Target, the flagella basal body P-ring formation protein FlgA from Rhodobacterales: MQRLVLLCLAAFLAAPPARAGTVVPARPIRGQSILTAGDLTLSDADTPGALSSIEEAVGKEAKVTLYTGRPILVNQIGEPALVERNQLVRMTYADGRLSITAEGRALDRAGVGEEVRVMNLTSRQVVTGQVTPRGGVMVAR

Starting nanobody, numbered sequentially along its chain: QVQLVESGGGLVQVGGSLRLSCVVSGSISDNSFLGWYRQAPGKRREMVADIDSGGNTEYAGSVKGRFTISRDNAKKTSYLQMNNVKPEDTGVYYCRLVQYRGYWGQGTQVTVSS

A model of the two together, with the target as the first chain:
């Protein structure tokens, strides 16, 4: 009796880990806008590749317009842009103890830690680097 | 594989002090940024401070003069000294490493109470 009651109570209290639902916009969200908790809600839908955590989405940038009630895919959001397309940026080519700086023009919109293509204005070469917290681009040699 | 583990969060009284630590496991580039970000409920994650490998720092205006970031390259650790804390400093604090990739910690809760 005591063990059966404990099992029943545990079964009642130990629901299986709820999968977070699918995150959907509660209202239309324009591309390049920053997501807030008030923009988002959960849906019962189960869509492959869809975002499942509102907390993970808050503070990210919508990379495309997001439509009310449609699942938000993980690739439709990203870091808020710190570098804009056509922006002049300081490029740093670093290899251990040496660093060389150059002026470049960003070819992509990107946030901190994201990859960005940059044209080196001196050499005309296009390279890929990573956006730094200071708004520059760090290029691996 | 690089991982970041924050510690030192908790409850602190208004006007008090708290020190956060972030330990990096794995390799750190000689050209890297260690930073602290925070997120209050319902708000976006915002930069608090960062420090490059040469020790140059930047701060959010809201924490200048109250918070100090430092790093110990030998221990692969960054610290955030939070002094004279205010209720608006409440949130989850995340460590960030930016080098050839960006990395985040899991976050540590800081709650400022009166």
């Amino acid at each position: 009796m005591q063990r059966l009651v404990l099992l029943c109570l545990a079964a009642f209290l130990a629901a299986p880990p709820a999968r977070a639902g699918t995150v959907v916009p509660a209202r239309p969200i324009r591309g390049q806008s920053i997501l807030t908790a008030g923009d988002l809600t959960l849906s019962d839908a189960d869509t492959p590749g869809a975002l499942s955590s509102i907390e993970e989405a808050v503070g990210k940038e919508a990379k495309v317009t997001l439509y009310t009630g449609r699942p938000i895919l993980v690739n439709q959001i990203g870091e808020p842009a710190l570098v804009e397309r056509n922006q002049l940026v300081r490029m740093t080519y670093a290899d251990g103890r040496l660093s060389i700086t150059a002026e470049g023009r960003a070819l992509d919109r990107a946030g901190v830690g994201e990859e960005v293509r940059v044209m080196n204005l001196t050499s005309r070469q296009v390279v890929t680097g990573q956006v730094t917290p200071r708004g520059g681009v760090m290029v691996a040699r | 594989q690089v991982q970041l583990v924050e510690s030192g969060g908790g409850l602190v009284q208004v006007g008090g002090s708290l020190r956060l630590s972030c330990v990096v496991s794995g390799s750190i580039s000689d050209n890297s940024f260690l930073g602290w970000y925070r997120q209050a409920p319902g708000k976006r994650r915002e930069m608090v401070a960062d420090i490059d490998s040469g020790g140059n720092t930047e701060y959010a205006g809201s924490v200048k003069g109250r918070f100090t970031i430092s790093r110990d390259n030998a221990k692969k650790t960054s610290y955030l000294q939070m002094n004279n804390v205010k209720p608006e400093d409440t949130g989850v604090y995340y460590c960030r490493l930016v080098q050839y990739r960006g990395y985040w910690g899991q976050g540590t809760q800081v709650t400022v109470s009166s």

All structures and binding outcomes here are computed predictions, not assay results.

## Trial 1

The mutations are E58->P in CDR2 and Y100->S in CDR3. E58 forms a salt bridge with target R134, while Y100 hydrogen-bonds to target A94 and Q130 and rests against A140. Predicted affinity is about unchanged, so the starting design remains the parent sequence, the best so far. The variant docks differently, with P58 against target R30 and the S100 backbone bonded to target R70, so this tie says little about the original contacts.

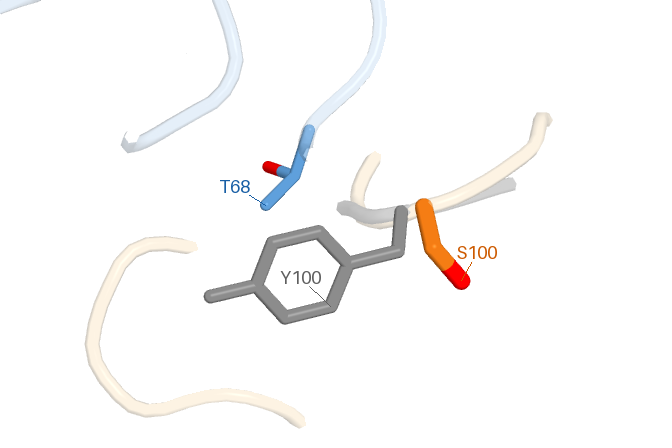
Y100->S near target T68, with the old binder overlaid on the new pose (old side chain gray, new orange, target blue). Throughout, dashed lines are the polar contacts of just the one model drawn; the text counts only contacts that most of the models share.

## Trial 2

D50->L changes a CDR2 residue that also forms a salt bridge with target R134. Should it be adopted, the target is expected to be held more weakly, so it is dropped. No reliable pose emerges. Leucine is similar in size to aspartate but uncharged, which suggests that the ion pair matters.

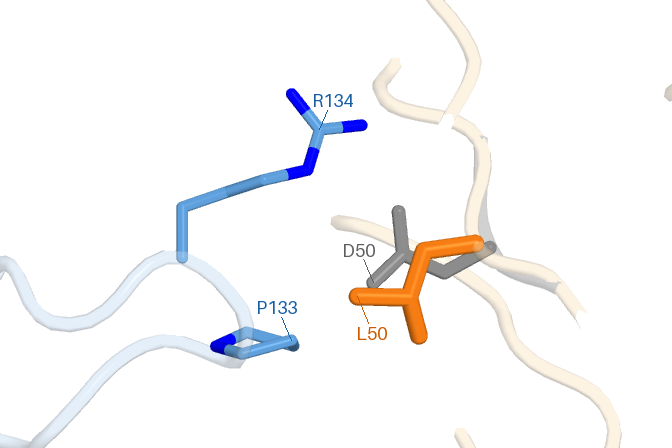
D50->L overlaid on the parent pose, beside target P133 and R134.

## Trial 3

D30->S and N31->I alter CDR1 residues resting on target G96 and A94, respectively. Q99->S and G102->S alter CDR3 residues that graze target Q130. The variant is a worse predicted binder than the parent sequence and is discarded. With four mutations and no dependable pose, the cause is unresolved.

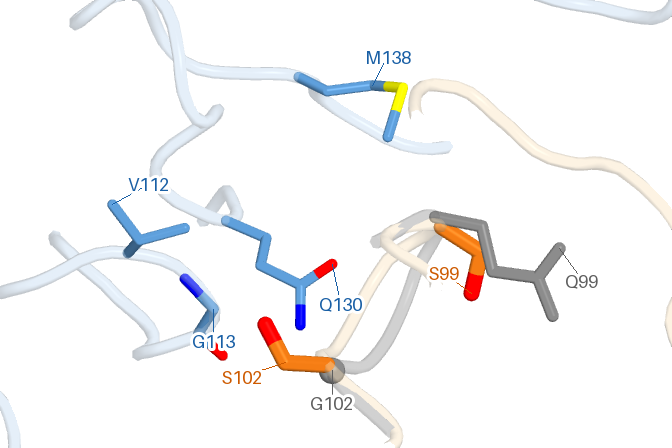
G102->S and Q99->S overlaid on the parent pose, near target G113, Q130 and M138.

## Trial 4

This trial combines D50->T, T57->P and V98->E. D50 pairs with target R134, T57 in CDR2 brushes the same arginine, and V98 in CDR3 lies against target P133. The variant's computed affinity decreases, and the parent sequence stays. Its placement is uncertain. Losing the salt bridge, constraining the backbone with proline and putting a charge against a nonpolar ring could each contribute.

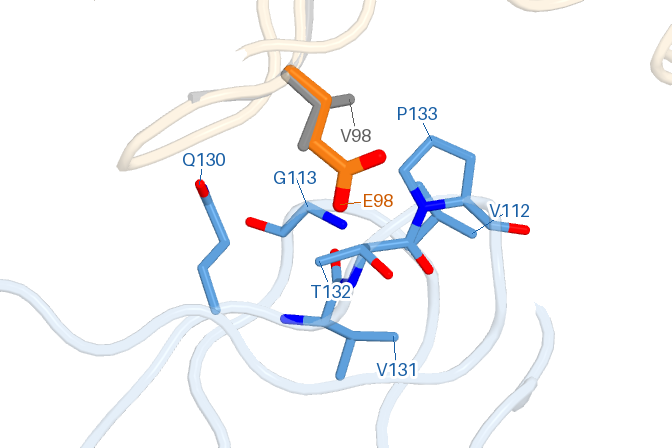
V98->E overlaid on the parent pose, near target T132 and P133.

## Trial 5

I51->A in CDR2 accompanies Y100->D and G102->Q. I51 and G102 make only marginal contact, with target R134 and G113/Q130 respectively, whereas Y100 engages target A94, Q130 and A140. Modeling suggests that the set loosens binding, so it is not kept. There is no trustworthy pose to inspect, though aspartate may be too short to reach the A94 backbone.

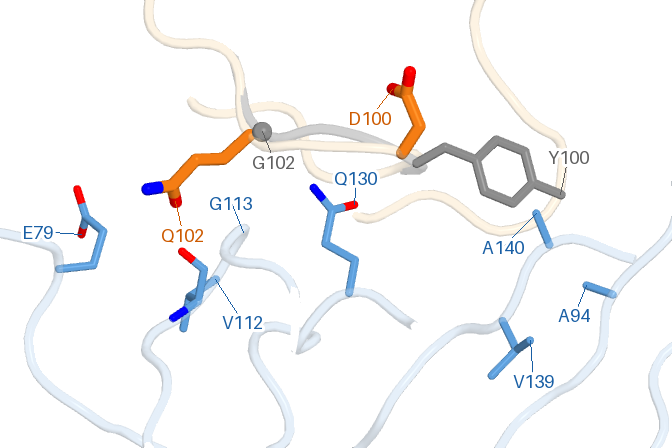
Y100->D and G102->Q overlaid on the parent pose, near target A94, Q130 and A140.

## Trial 6

The mutations are I51->V, N56->A and R96->K. In CDR2, I51 skims target R134 and the N56 backbone hydrogen-bonds to it. In CDR3, R96 leans on target V112 and bonds to its backbone. Predicted affinity after these changes is reduced, and they are set aside. The substitutions are fairly mild, yet no convincing pose results, and the contacts offer no clear explanation.

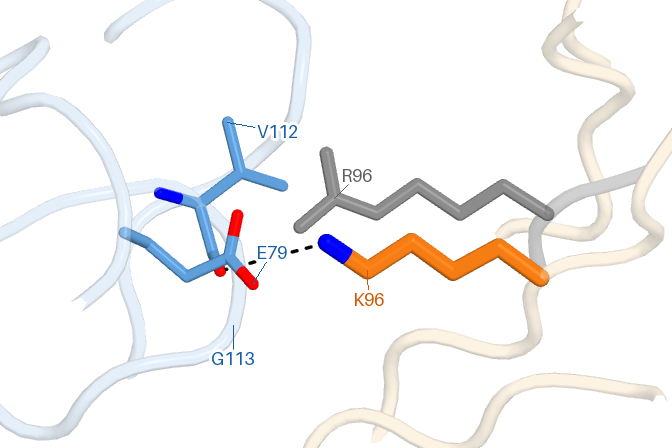
R96->K near target E79, V112 and G113.

## Trial 7

V98->I, Y100->Q and G102->S all fall in CDR3. V98 contacts target P133, Y100 contacts target A94, Q130 and A140, and G102 hardly reaches target G113 and Q130. With these mutations, the target is predicted to be held more tightly, and the variant becomes the parent sequence.

I98 stays on P133, and Q100 keeps the A94 hydrogen bond and A140 contact without an aromatic ring. S102 now sits against G113 and bonds to Q130 through its backbone, while the backbones of binder residues 100 and 101 let go of Q130. Binder N31 also gains contact with target M138. A closer-fitting loop is plausible, but no single mutation can be credited.

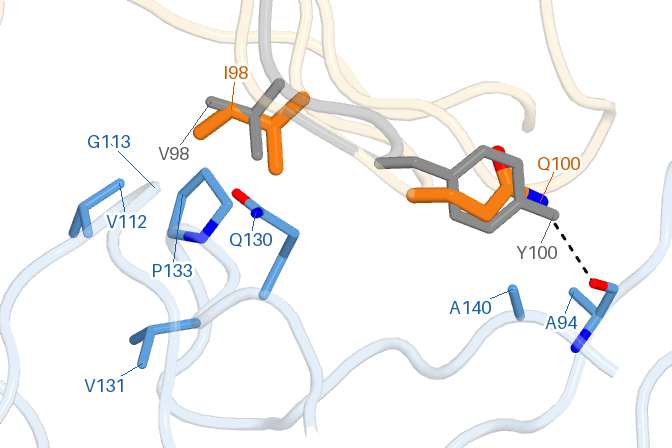
Y100->Q and V98->I near target A94, P133 and A140.

## Trial 8

This trial makes F33->W, E58->W, R96->L and Q99->A. F33 in CDR1 covers target T132, P133 and R134, and E58 pairs with R134. R96 bonds to the target V112 backbone, and Q99 grazes target Q130 and M138. The variant is a better predicted binder than the parent sequence and replaces it.

W33 lies on P133 and W58 on R134, while L96 and A99 make only slight contact. Elsewhere, binder M47 reaches P133, I98 reaches T132, and S102 bonds to the target G113 backbone. Broader nonpolar packing may outweigh the lost salt bridge and V112 hydrogen bond, as tryptophan suits both proline rings and arginine side chains.

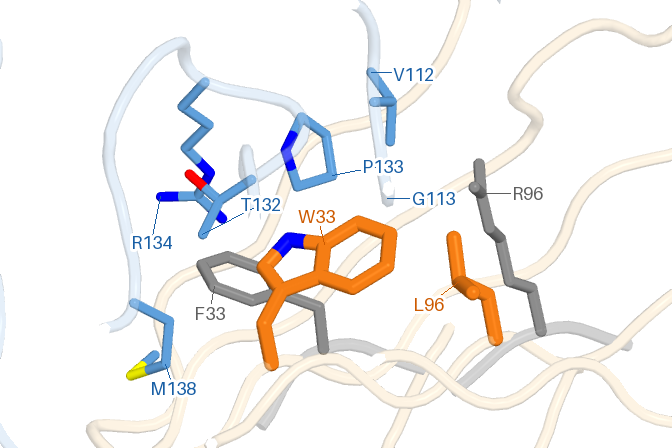
F33->W and R96->L near target V112, P133 and R134.

## Trial 9

D30->S and S32->N are both in CDR1. D30 now rests on target R97, and S32 just reaches target M138. The variant's computed affinity increases, and both mutations are carried forward. S30 hydrogen-bonds to the target G96 backbone, N32 remains peripheral, and binder Q100 loses contact with target A140. The new bond may help, although the pair is not separated. D30->S also appeared in trial 3, so a rejected set can contain usable mutations.

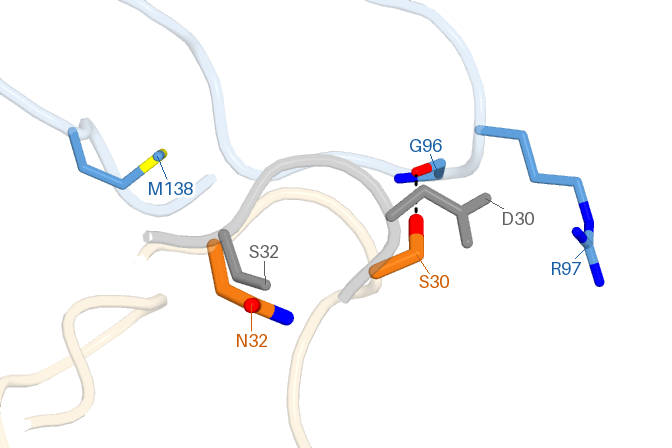
D30->S and S32->N near target G96, R97 and M138.

## Trial 10

The mutations are W33->E, W58->Y and L96->Y. Here W33 spans target T132 to R134, W58 lies against R134, and L96 brushes target V112. Modeling suggests that the set loosens binding greatly, so it is rejected. No credible pose remains. Replacing the large ring over P133 with a carboxylate is one likely cost.

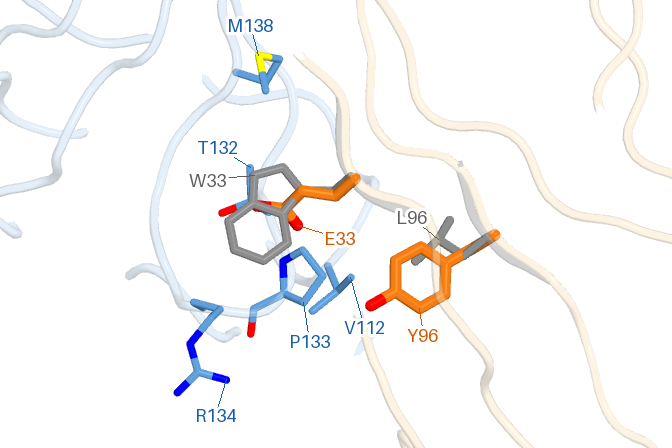
W33->E and L96->Y overlaid on the parent pose, near target V112, P133 and R134.

## Trial 11

D50->H is paired with S102->G. D50 touches target P133 and pairs with R134, while S102 hydrogen-bonds to target G113 and Q130. Predicted affinity is sharply reduced, and the parent sequence stands. H50 still touches P133 but forms no salt bridge. G102 keeps only a backbone-to-backbone bond with G113. Binder Q39 gains a bond to the target V58 backbone, apparently too little to offset these losses.

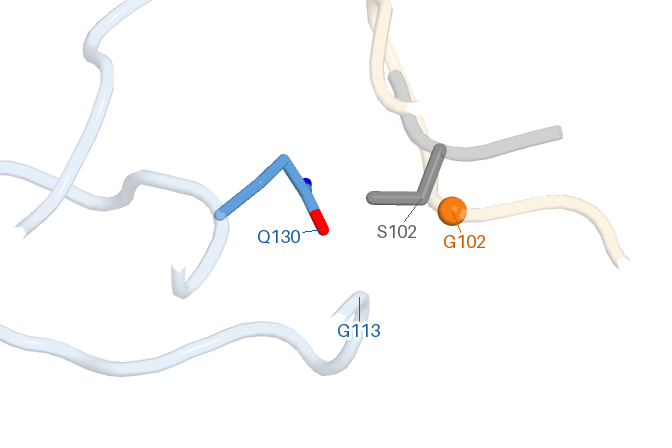
S102->G beside target G113 and Q130.

## Trial 12

S29->I changes a CDR1 residue that sits against target A94. Should it be adopted, the target is expected to be held more weakly, so serine stays. I29 only skims target A94 and A140. The bulkier, branched side chain seems unable to settle as closely as serine.

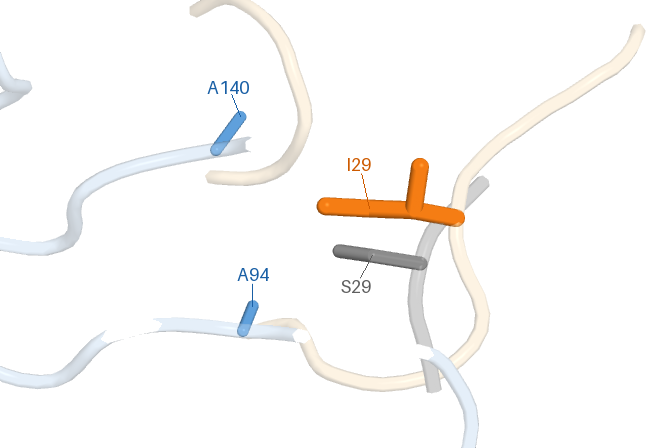
S29->I beside target A94 and A140.

## Trial 13

W33->H and D50->E change two residues that both contact target P133 and R134. The variant is a much worse predicted binder than the parent sequence and is dropped. Its pose is unreliable. Glutamate preserves the charge, so either its extra length or histidine's smaller, more polar ring may fit poorly.

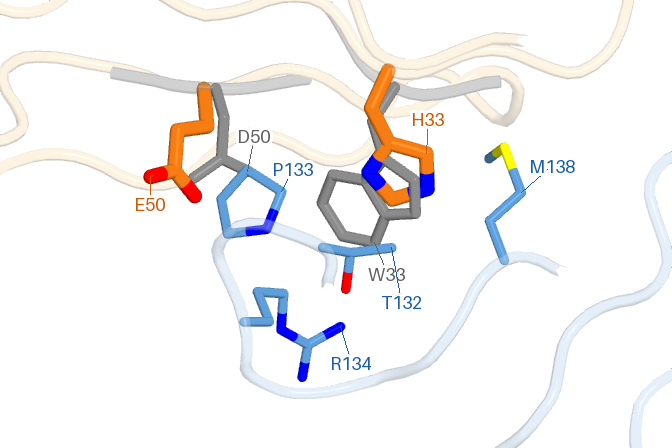
W33->H and D50->E near target T132, P133 and R134.

## Trial 14

This trial combines S29->Y, S30->H and D50->L. S29 contacts target A94, S30 bonds to the target G96 backbone, and D50 pairs with target R134. The variant's computed affinity decreases steeply, and it is discarded. No dependable pose emerges. D50->L was unfavorable alone in trial 2, and added bulk in CDR1 may compound the loss.

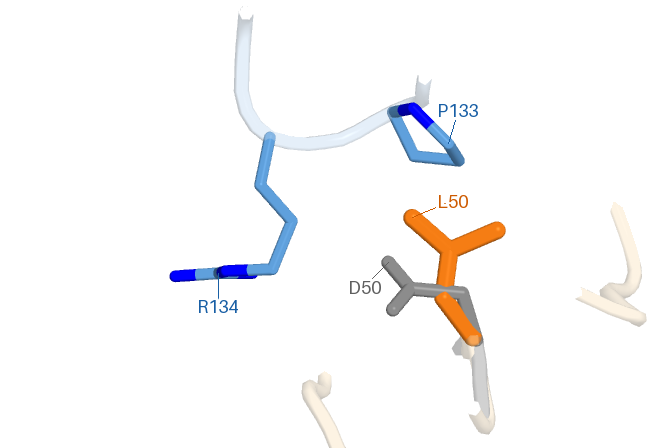
D50->L overlaid on the parent pose, beside target P133 and R134.

## Trial 15

S30->K replaces the serine bonded to the target G96 backbone. Modeling suggests that it leaves binding about the same, and the parent sequence is retained. K30 merely grazes target A94, but binder N31 gains a backbone-to-backbone bond with A94. One hydrogen bond may be standing in for the other.

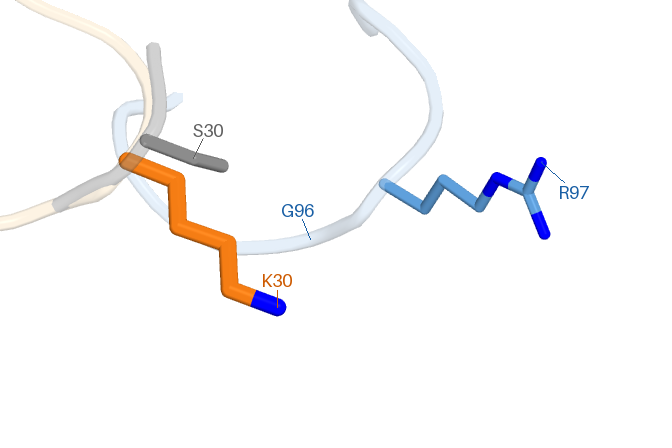
S30->K near target G96 and R97.

## Trial 16

R101->A and S102->F are neighbors in CDR3. R101 hardly contacts target Q130, whereas S102 hydrogen-bonds to both Q130 and G113. Predicted affinity is greatly reduced, and neither mutation is kept. The variant has no convincing pose. Phenylalanine lacks serine's hydroxyl and may crowd G113, though R101->A could also contribute.

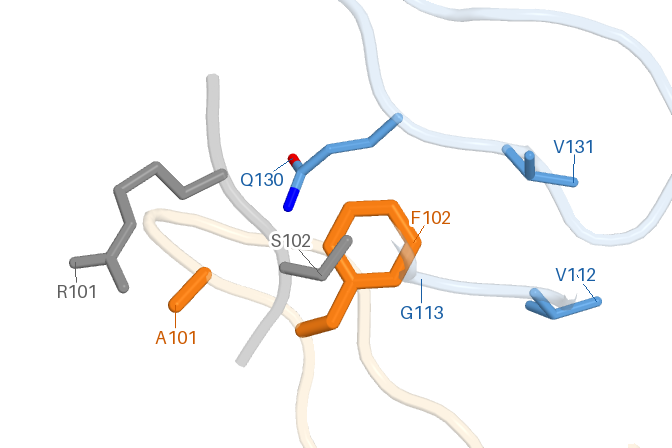
S102->F and R101->A near target G113 and Q130.

## Trial 17

The mutations are D50->I, I98->T and R101->Q. D50 pairs with target R134, I98 contacts target G113, Q130, T132 and P133, and R101 brushes Q130. With this set, the target is predicted to be held far more weakly, so the parent sequence stays. The pose is again uncertain. Probable costs are the missing salt bridge and a smaller, more polar residue at position 98.

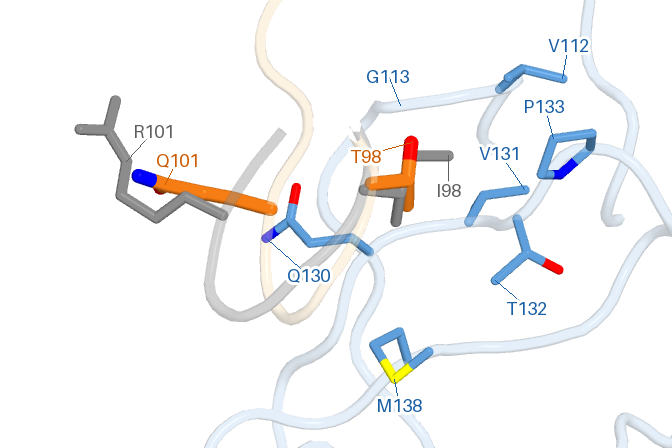
I98->T and R101->Q overlaid on the parent pose, near target Q130, T132 and P133.

## Trial 18

A99->G removes a CDR3 methyl group from a residue that grazes target A94, Q130 and M138. The variant is a better predicted binder than the parent sequence and is adopted. G99 itself stays marginal, but binder N31 gains a backbone bond with A94, Q100 regains target A140, and the S102 backbone bonds to Q130. Glycine's flexibility may let the surrounding residues seat better.

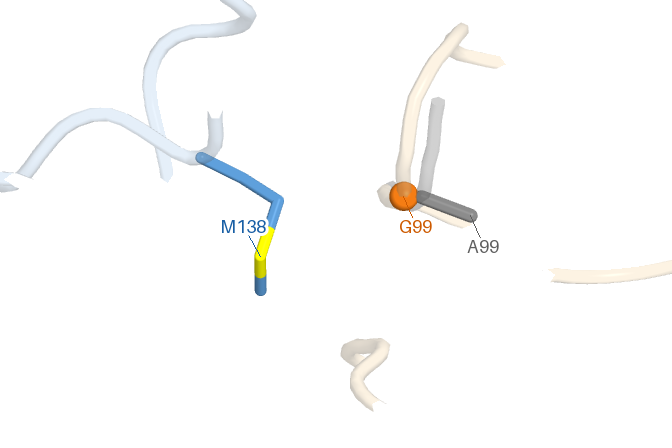
A99->G near target M138.

## Final design and what FlgA favors

The best design carries the mutations of trials 7, 8, 9 and 18: QVQLVESGGGLVQVGGSLRLSCVVSGSISSNNWLGWYRQAPGKRREMVADIDSGGNTWYAGSVKGRFTISRDNAKKTSYLQMNNVKPEDTGVYYCLLIGQRSYWGQGTQVTVSS

It is predicted to bind far better than the starting design, with moderate confidence in the modeled interface.

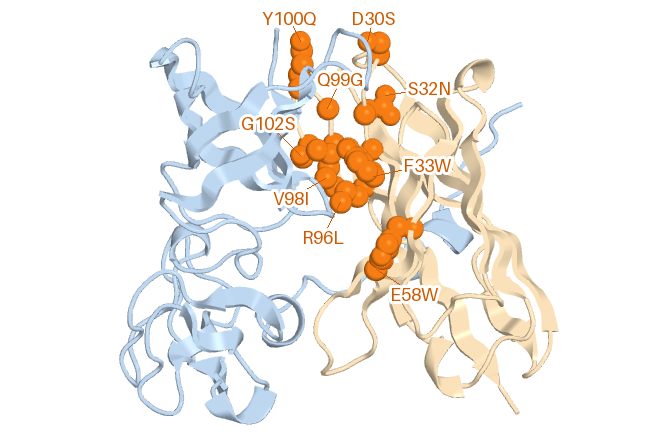
The final complex, with the target pale blue, the binder pale orange and side chains that differ from the start as orange spheres.

Around target T132, P133 and R134, the predictions favor aspartate at binder position 50 for the salt bridge, surrounded by the large, mostly nonpolar W33, W58 and I98. At target G113 and Q130, they favor a small hydrogen-bonding residue, binder S102, with flexible G99 nearby.

Along target Y93 to L98, compact polar side chains are preferred. Binder S29 sits against A94, S30 and N31 bond to the target backbone, and Q100 bonds to target D95. Position 30 also tolerates lysine.

The predictions argue against replacing binder D50, since every variant that did so fared worse, and against bulk at position 29. Smaller polar residues at 33 or 98, and glycine or bulky residues at 102, also look unfavorable, although those were tried only alongside other mutations.